The target is the alkaline phosphatase synthesis transcriptional regulatory protein PhoP from Arcticibacter, possibly a single domain of it.

Target sequence: MKKKILVIEDDEDIQDILTLLLTEEGYEVVSSRDGKIVEDIKTILPDLVLCDIWVPTVKGSEICKIIKSDETTKHIPFILISTSIKLSNLALECGADDYIQKPFHIKEVTTLLKAYI

Starting antibody Fv, numbered sequentially along each chain: VH: DVQLQESGPSLVKPSQTLSLTCSVTGDTTKLLYLSWIRKFPGNRLEYMGYVLLGVVINYNPSLKSRISITRDTSKNQYYLDLNSVTTEDTATYYCANNPFEYWGQGTLVTVSA VL: DIVLTQSPATLSVTPGNSVSLSCRASQSVRKFLHWYQQKSHESPRLLIKYASERLSGIPSRFRGRGRGTRFRLSINSVETEDFGMYFCQQSFDDPYTFGGGTKLEIK

In silico complex, binder last:
Amino acid sequence: MKKKILVIEDDEDIQDILTLLLTEEGYEVVSSRDGKIVEDIKTILPDLVLCDIWVPTVKGSEICKIIKSDETTKHIPFILISTSIKLSNLALECGADDYIQKPFHIKEVTTLLKAYI
Amino acid sequence: DVQLQESGPSLVKPSQTLSLTCSVTGDTTKLLYLSWIRKFPGNRLEYMGYVLLGVVINYNPSLKSRISITRDTSKNQYYLDLNSVTTEDTATYYCANNPFEYWGQGTLVTVSA
Amino acid sequence: DIVLTQSPATLSVTPGNSVSLSCRASQSVRKFLHWYQQKSHESPRLLIKYASERLSGIPSRFRGRGRGTRFRLSINSVETEDFGMYFCQQSFDDPYTFGGGTKLEIK
């Protein structure tokens, strides 16, 4: 079965790039431009979450906290993506497993994902 | 839709705890955040804190030592407790969701000896 | 805390004229800036979310624009029901903060 990645990213261009990249690497991609998608996390049940910090409705750091607070979802690797200079501190504070600084090289994403799934 | 209603005392004495209830009716799946906001005399609004999906709690640092926001799931109610009040806590108190699309009607609380 | 400075504090206008209300942030809030109307004895009413997204049921004469540190709310052809207080609010960084407000009043 294909591993499922949830990509939460408000920027359409970045979302399209990530979807194309990850699909070509053999992943199933579920995408959203809005943090409200966290309400569906138990229905989606992804194998990994890639999430921008700054998305509408529910911020990526808050999505992380929700996922990590539930015994049924806290095992899911959660990776923050951002241009924020505070990214490493934000990742630590919300319990993210890792982070990717924007701008990123495509191979940085695929290499990092293989370490977690 | 969701409806929000604040309730509690209208008068509290200095040094006491201000306790308010936000009652929630309607489609609670639309209530991602439950936030408390207050409006002081002179039209200044202050964000006090929130509960996100009943799980994540965040308080305004200026209130952190005095504020508690809690929930009773069985009653669909959220509670605000603000300890050690002074006359400077006199305000209209609202509960709301984020991005604050749904607001209660507000309840005026006066802190006076 | 992120400070939101609204100007002018009071804006007097004859119905039918257009106005623009300003909100400036002490640091970038990206698009995480929202506009509310509050009339006397009413709860705040969200008009615009995320700088420019008008809520359903809000008249098209209300328009928001801006990104980063500078934001504007425009009201084309002000109507008598538009008079009241207007607040901006950021949801970019904790704690969320509100501007001091602009009072829109009849000239």

Every structure, and every gain, loss or retention of binding, was computed rather than measured.

## Mutant 1

VH Thr29→Arg + VL Phe92→Trp had a negative predicted effect. VL Phe92, in CDR-L3, had rested against target Trp54 and hydrogen-bonded through its backbone to target Lys59, whereas VH Thr29 only grazed the target. Larger side chains may have crowded either site, but the mutant gave no reliable structure to check.

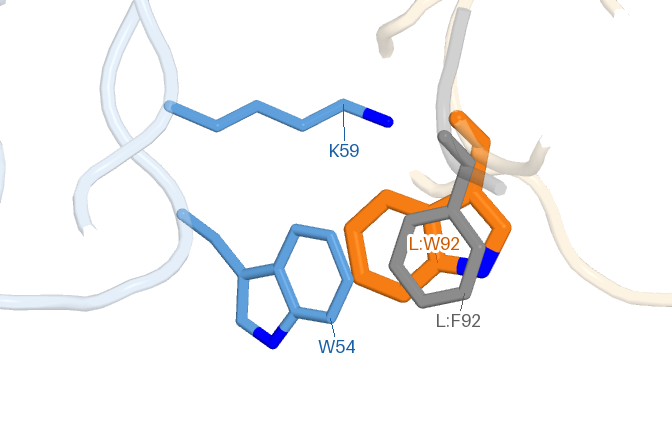
VL Phe92→Trp near target Trp54 and Lys59, with the old side chain gray, the new one orange and target residues blue. These views use one predicted model apiece and draw its polar contacts as dashes; the text counts only contacts that most of the models share.

## Mutant 2

For VH Val55→Lys + VL Tyr50→Leu, the predicted effect was negative. VL Tyr50, in CDR-L2, had lain against target Pro56 and hydrogen-bonded to the backbone of target Thr57, which a leucine side chain cannot do. VH Val55 had merely brushed target Ser69. The new complex was too uncertain to separate the edits.

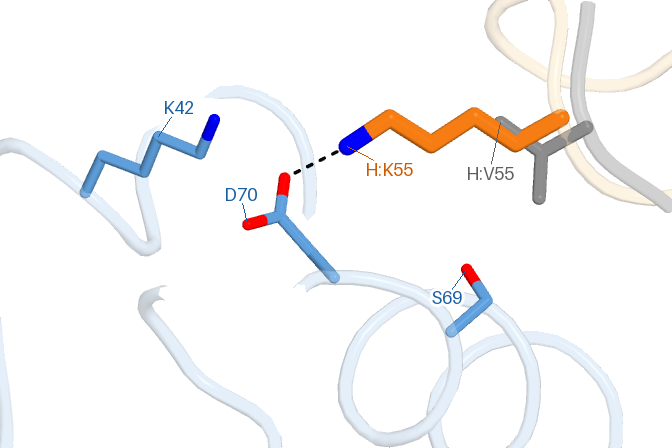
VH Val55→Lys with target Lys42, Ser69 and Asp70.

## Mutant 3

VH Leu53→Phe + VL Tyr96→His was predicted to be neutral. The phenylalanine, in CDR-H2, kept leucine's contacts with target Glu39 and Ile66 and also reached Val38. VH Ile57 gained a backbone hydrogen bond to target Lys65, but VH Leu52 and VL position 96 lost touch with target Glu62. Gains and losses may have cancelled, and the starting design stayed.

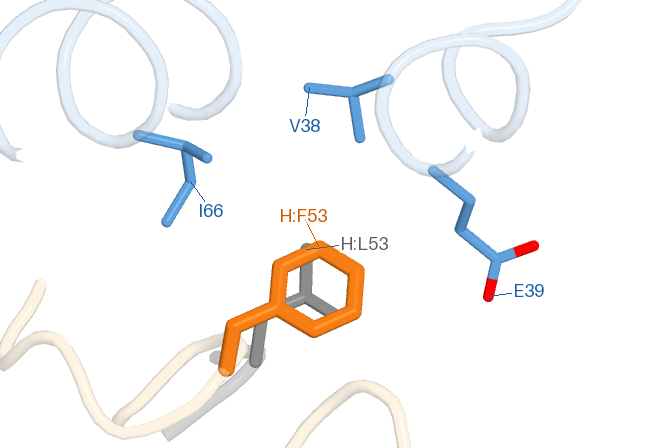
VH Leu53→Phe with target Val38, Glu39 and Ile66.

## Mutant 4

VH Tyr50→Phe + VH Val55→Ile + VL Phe32→Ala produced a negative predicted effect. The edits removed the hydroxyl that bonded VH Tyr50 to target Glu62, and the CDR-L1 ring that covered target Trp54 and Val55. Alanine would leave that hydrophobic patch exposed, a plausible cost, though no dependable structure emerged.

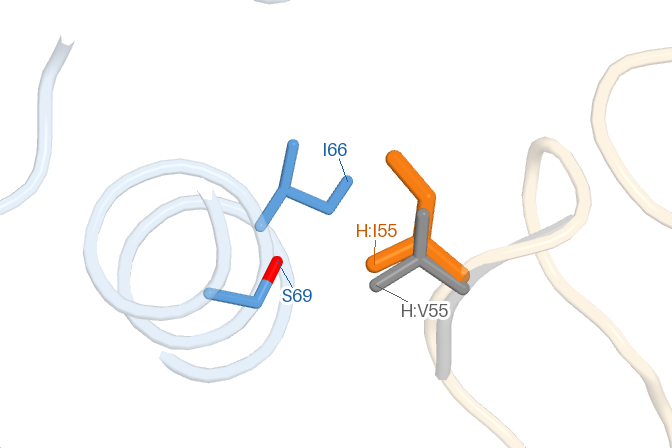
VH Val55→Ile with target Ile66 and Ser69.

## Mutant 5

With VL Lys31→Tyr + VL Tyr96→Arg, the predicted effect was positive, and this became the best design so far. VL position 31 exchanged a salt bridge with target Asp10 for a hydrogen bond. VL Arg96 formed a salt bridge with target Glu62, which tyrosine had scarcely reached. That pairing may have outweighed repulsion from nearby target Lys59, although neither edit was tested alone.

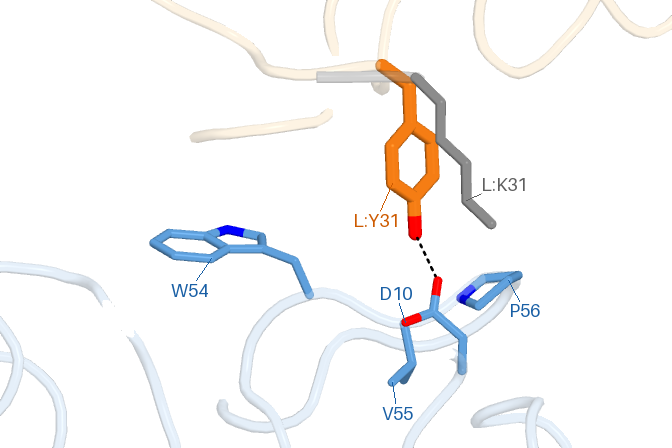
VL Lys31→Tyr with target Asp10, Trp54, Val55 and Pro56.

## Mutant 6

VH Leu32→Thr + VL Tyr50→Arg + VL Asp93→Glu had a strongly negative predicted effect. Threonine, in CDR-H1, hydrogen-bonded to target Glu39 but gave up leucine's packing against Glu39 and Val58. VL Arg50 lost tyrosine's hold on target Pro56 and Thr57, VL Phe32 slipped off target Val55, and VL position 93 remained marginal. The new polar contact apparently could not repay the lost packing.

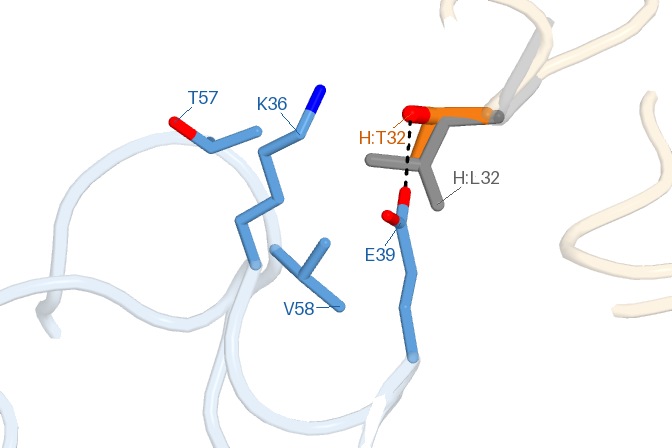
VH Leu32→Thr with target Lys36, Glu39, Thr57 and Val58.

## Mutant 7

VH Leu31→Ile + VL Val29→Ile + VL Ser52→Thr + VL Ser91→Asp gave a positive predicted effect and became the best design so far. The three conservative edits lay at positions without persistent target contact. VL Asp91 placed a negative charge near target Lys59, which could be favorable, but touched it only lightly, as serine had. The contacts did not explain the gain.

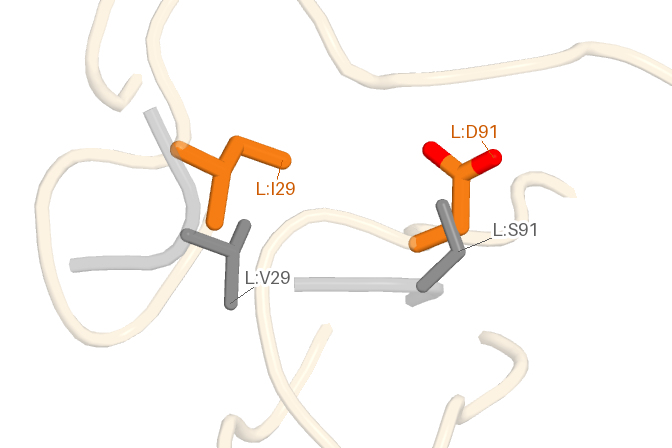
VL Ser91→Asp and VL Val29→Ile, with no target residue close enough to draw.

## Mutant 8

The predicted effect of VH Thr29→Ser + VH Phe100→Tyr was neutral, so neither edit was kept. VH position 29 lost a faint contact with target Glu39, as VH Leu53 lost its packing there, and VH position 100, in CDR-H3, stayed clear of the target. These contacts with Glu39 seemed dispensable.

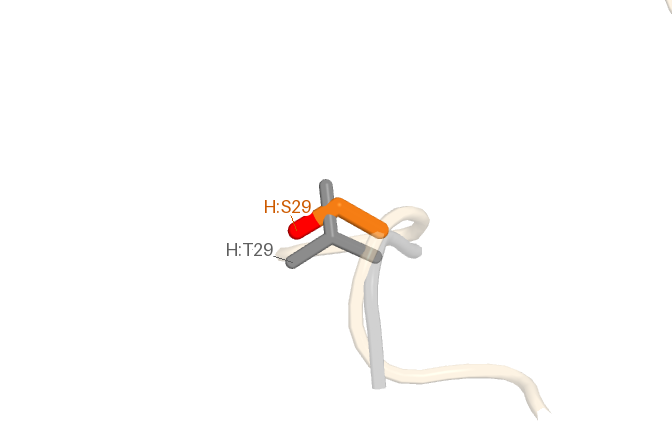
VH Thr29→Ser, with no target residue within drawing range.

## Mutant 9

VH Thr29→Ser + VH Lys30→Ser + VH Leu34→Trp left predicted binding essentially unchanged and was set aside. Both serines only skimmed target Glu39, the second also brushing Lys36, and the tryptophan made no lasting target contact. VH Leu32 lost target Val58 and VH Leu53 lost target Glu39, without evident cost.

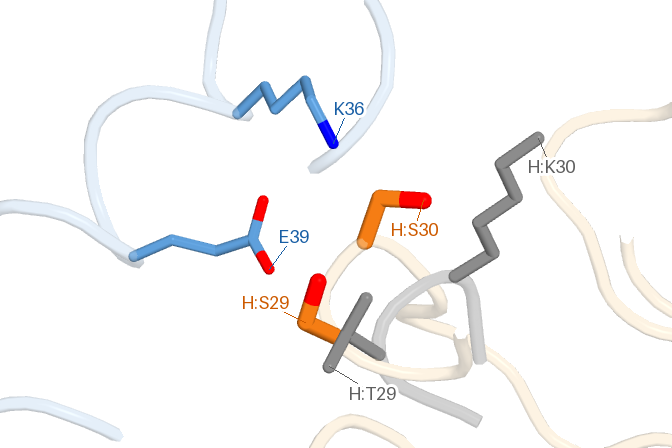
VH Lys30→Ser and VH Thr29→Ser with target Lys36 and Glu39.

## Mutant 10

For VL Tyr31→Phe + VL Asp93→Ser + VL Arg96→Lys, the predicted effect was strongly negative. Without a hydroxyl, VL Phe31 lost the hydrogen bond to target Asp10. VL Lys96 preserved the salt bridge to target Glu62, while VL Ser93 stayed peripheral but lacked the former charge. VH contacts also shifted, away from target Val58 and Lys65 and toward Glu62, Ile66 and Ser69. Keeping a positive charge at VL 96 was evidently not enough.

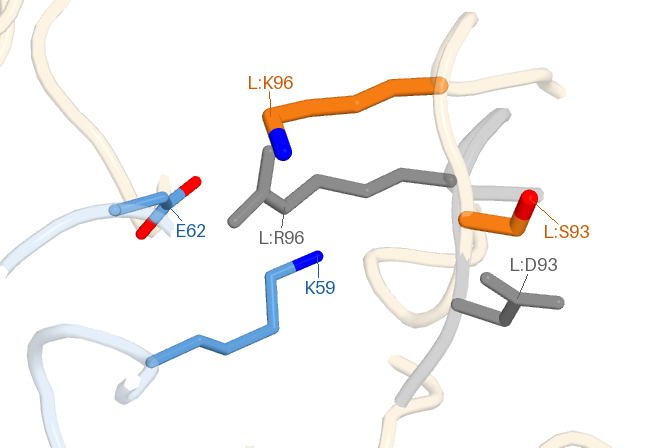
VL Arg96→Lys and VL Asp93→Ser with target Lys59 and Glu62.

## Mutant 11

VH Val56→Ile + VL Arg30→Ser + VL Arg96→Tyr was negative in its predicted effect. VL Arg30 had paired with target Asp10 and leaned on Trp54, and the short serine did neither. VL Tyr96 gave up the salt bridge to target Glu62, while VH Ile56 kept target Lys65 but lost Ile66. Any of these losses could have contributed.

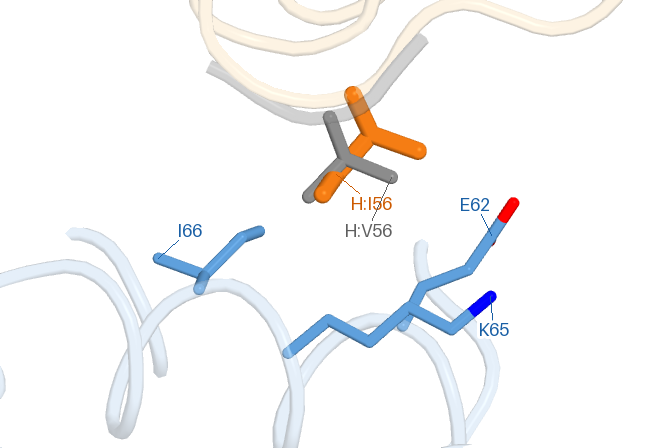
VH Val56→Ile with target Glu62, Lys65 and Ile66.

## Mutant 12

VH Leu34→Trp + VH Phe100→Tyr had a neutral predicted effect and was not carried forward. Neither position engaged the target before or after, which may explain their tolerance. VH Val55 picked up target Ile66, while VH Leu32 and Leu53 again released target Val58 and Glu39, respectively.

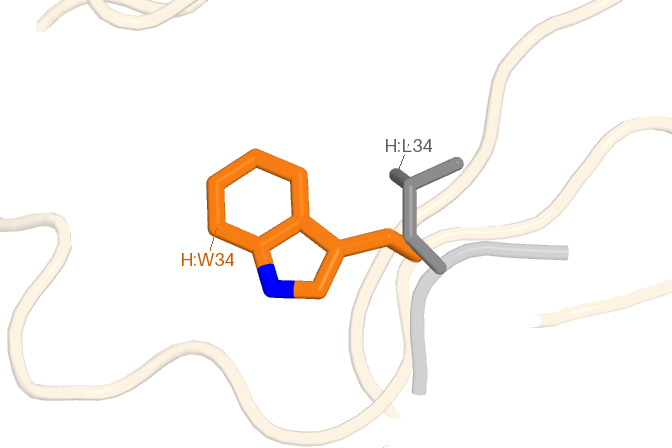
VH Leu34→Trp, with no target residue near enough to show.

## Mutant 13

A negative effect was predicted for VH Val56→Ile + VL Tyr31→Lys + VL Thr52→Ser + VL Arg96→Tyr. VL Lys31 restored its salt bridge to target Asp10, and VL position 52 remained out of contact. As in mutant 11, VH Ile56 lost target Ile66 and VL Tyr96 lost the pairing with target Glu62. These shared edits were the natural suspects, but could not be separated.

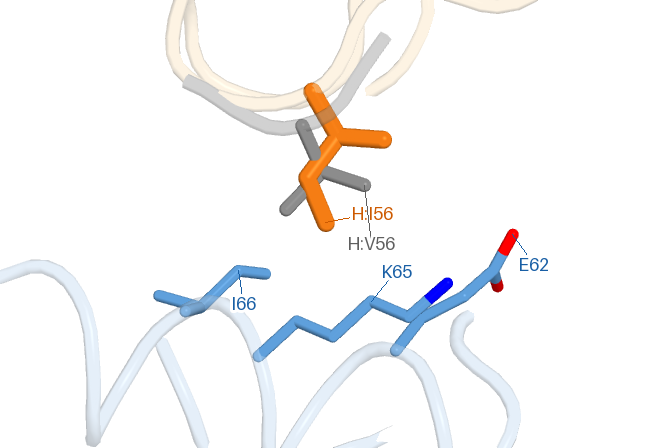
VH Val56→Ile beside target Glu62, Lys65 and Ile66.

## Mutant 14

VH Leu32→Thr + VL Arg30→Tyr + VL Phe92→Trp + VL Asp93→Lys carried a strongly negative predicted effect. VL Arg30 and Phe92 had both contacted target Trp54, and tyrosine could not reproduce arginine's salt bridge to target Asp10. VL Lys93 may also have been repelled by target Lys59, and threonine offered target Val58 less hydrophobic surface. With no trustworthy structure, these remained conjectures.

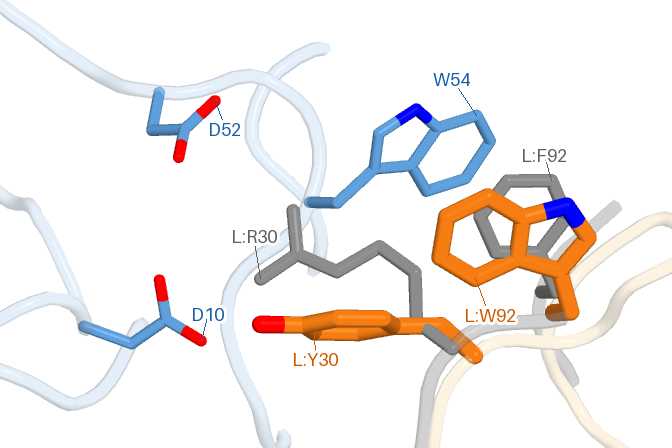
VL Phe92→Trp and VL Arg30→Tyr with target Asp10, Asp52 and Trp54.

## Mutant 15

With VH Leu32→Glu + VH Leu52→Phe + VH Val56→Leu + VL Arg96→Lys, the predicted effect was strongly negative. The original VH side chains had covered target Glu39, Val58, Glu62, Lys65 and Ile66, with VL Arg96 also pairing with Glu62. An acid beside target Glu39 could cause repulsion, and the bulkier CDR-H2 residues might not fit. The complex could not be modelled with confidence.

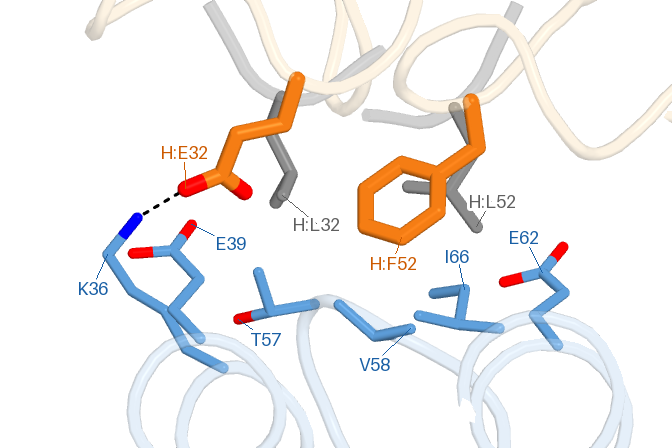
VH Leu52→Phe and VH Leu32→Glu with target Lys36, Glu39, Thr57, Val58, Glu62 and Ile66.

## Mutant 16

VH Tyr50→Phe + VH Leu53→Ile + VL Phe92→Leu had a positive predicted effect and became the best design so far. VH Phe50 lost the hydrogen bond to target Glu62, and VH Ile53 kept target Ile66 but not Glu39. VL Leu92 still rested on target Trp54, without phenylalanine's backbone hydrogen bonds to Trp54 and Lys59, while VL Arg30 gained a bond to the Trp54 backbone.

The smaller leucine may have let that region settle, though the contacts, mostly losses, explained little. Tolerance of VH Phe50 here pointed to VL Phe32→Ala or VH Val55→Ile as the likelier problem in mutant 4.

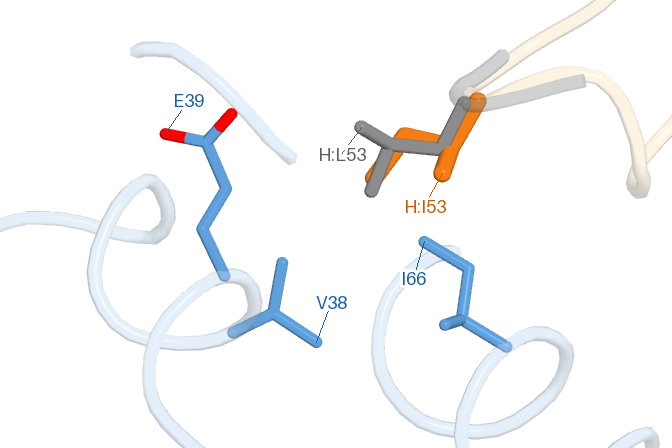
VH Leu53→Ile with target Val38, Glu39 and Ile66.

## The resulting design

Mutant 16, which combined its own edits with those of mutants 5 and 7, was the best overall. It was predicted to bind far better than the starting design, with a confidently modelled interface.

Final sequence: VH: DVQLQESGPSLVKPSQTLSLTCSVTGDTTKILYLSWIRKFPGNRLEYMGFVLIGVVINYNPSLKSRISITRDTSKNQYYLDLNSVTTEDTATYYCANNPFEYWGQGTLVTVSA VL: DIVLTQSPATLSVTPGNSVSLSCRASQSIRYFLHWYQQKSHESPRLLIKYATERLSGIPSRFRGRGRGTRFRLSINSVETEDFGMYFCQQDLDDPRTFGGGTKLEIK

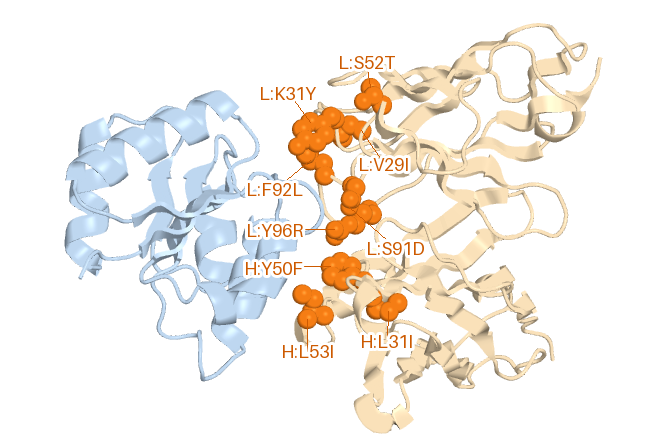
The final complex, with the target pale blue, the binder pale orange and side chains that differ from the start as orange spheres.

## What this target wants

The predictions favored hydrophobic cover for the target loop from Trp54 to Pro56, supplied by VL Phe32, Leu92 and Tyr50. On the target's helical surface, they favored modest aliphatic side chains: VH Leu52, Ile53 and Val56 around Ile66, and VH Leu32 against Glu39.

The favored polar residues complemented the target's charges. VL Arg30 and Tyr31 engaged target Asp10, and VL Arg96 and VH Tyr33 engaged target Glu62. In the final model, VL Asp91 and Asp93 formed salt bridges with target Lys59 and Lys86, respectively, while VH Tyr33, VH Asn98 and VL Tyr50 hydrogen-bonded to the backbone of target Thr57.

Since edits always came in groups, the cautions are inferences. The predictions disfavored mutants that replaced VL Arg30, Phe32, Tyr50, Asp93 or Arg96, put tryptophan at VL 92, enlarged VH Val56 or made VH 32 polar. Conservative edits at VH 29 and 100, and even tryptophan at VH 34, were tolerated but brought no predicted gain.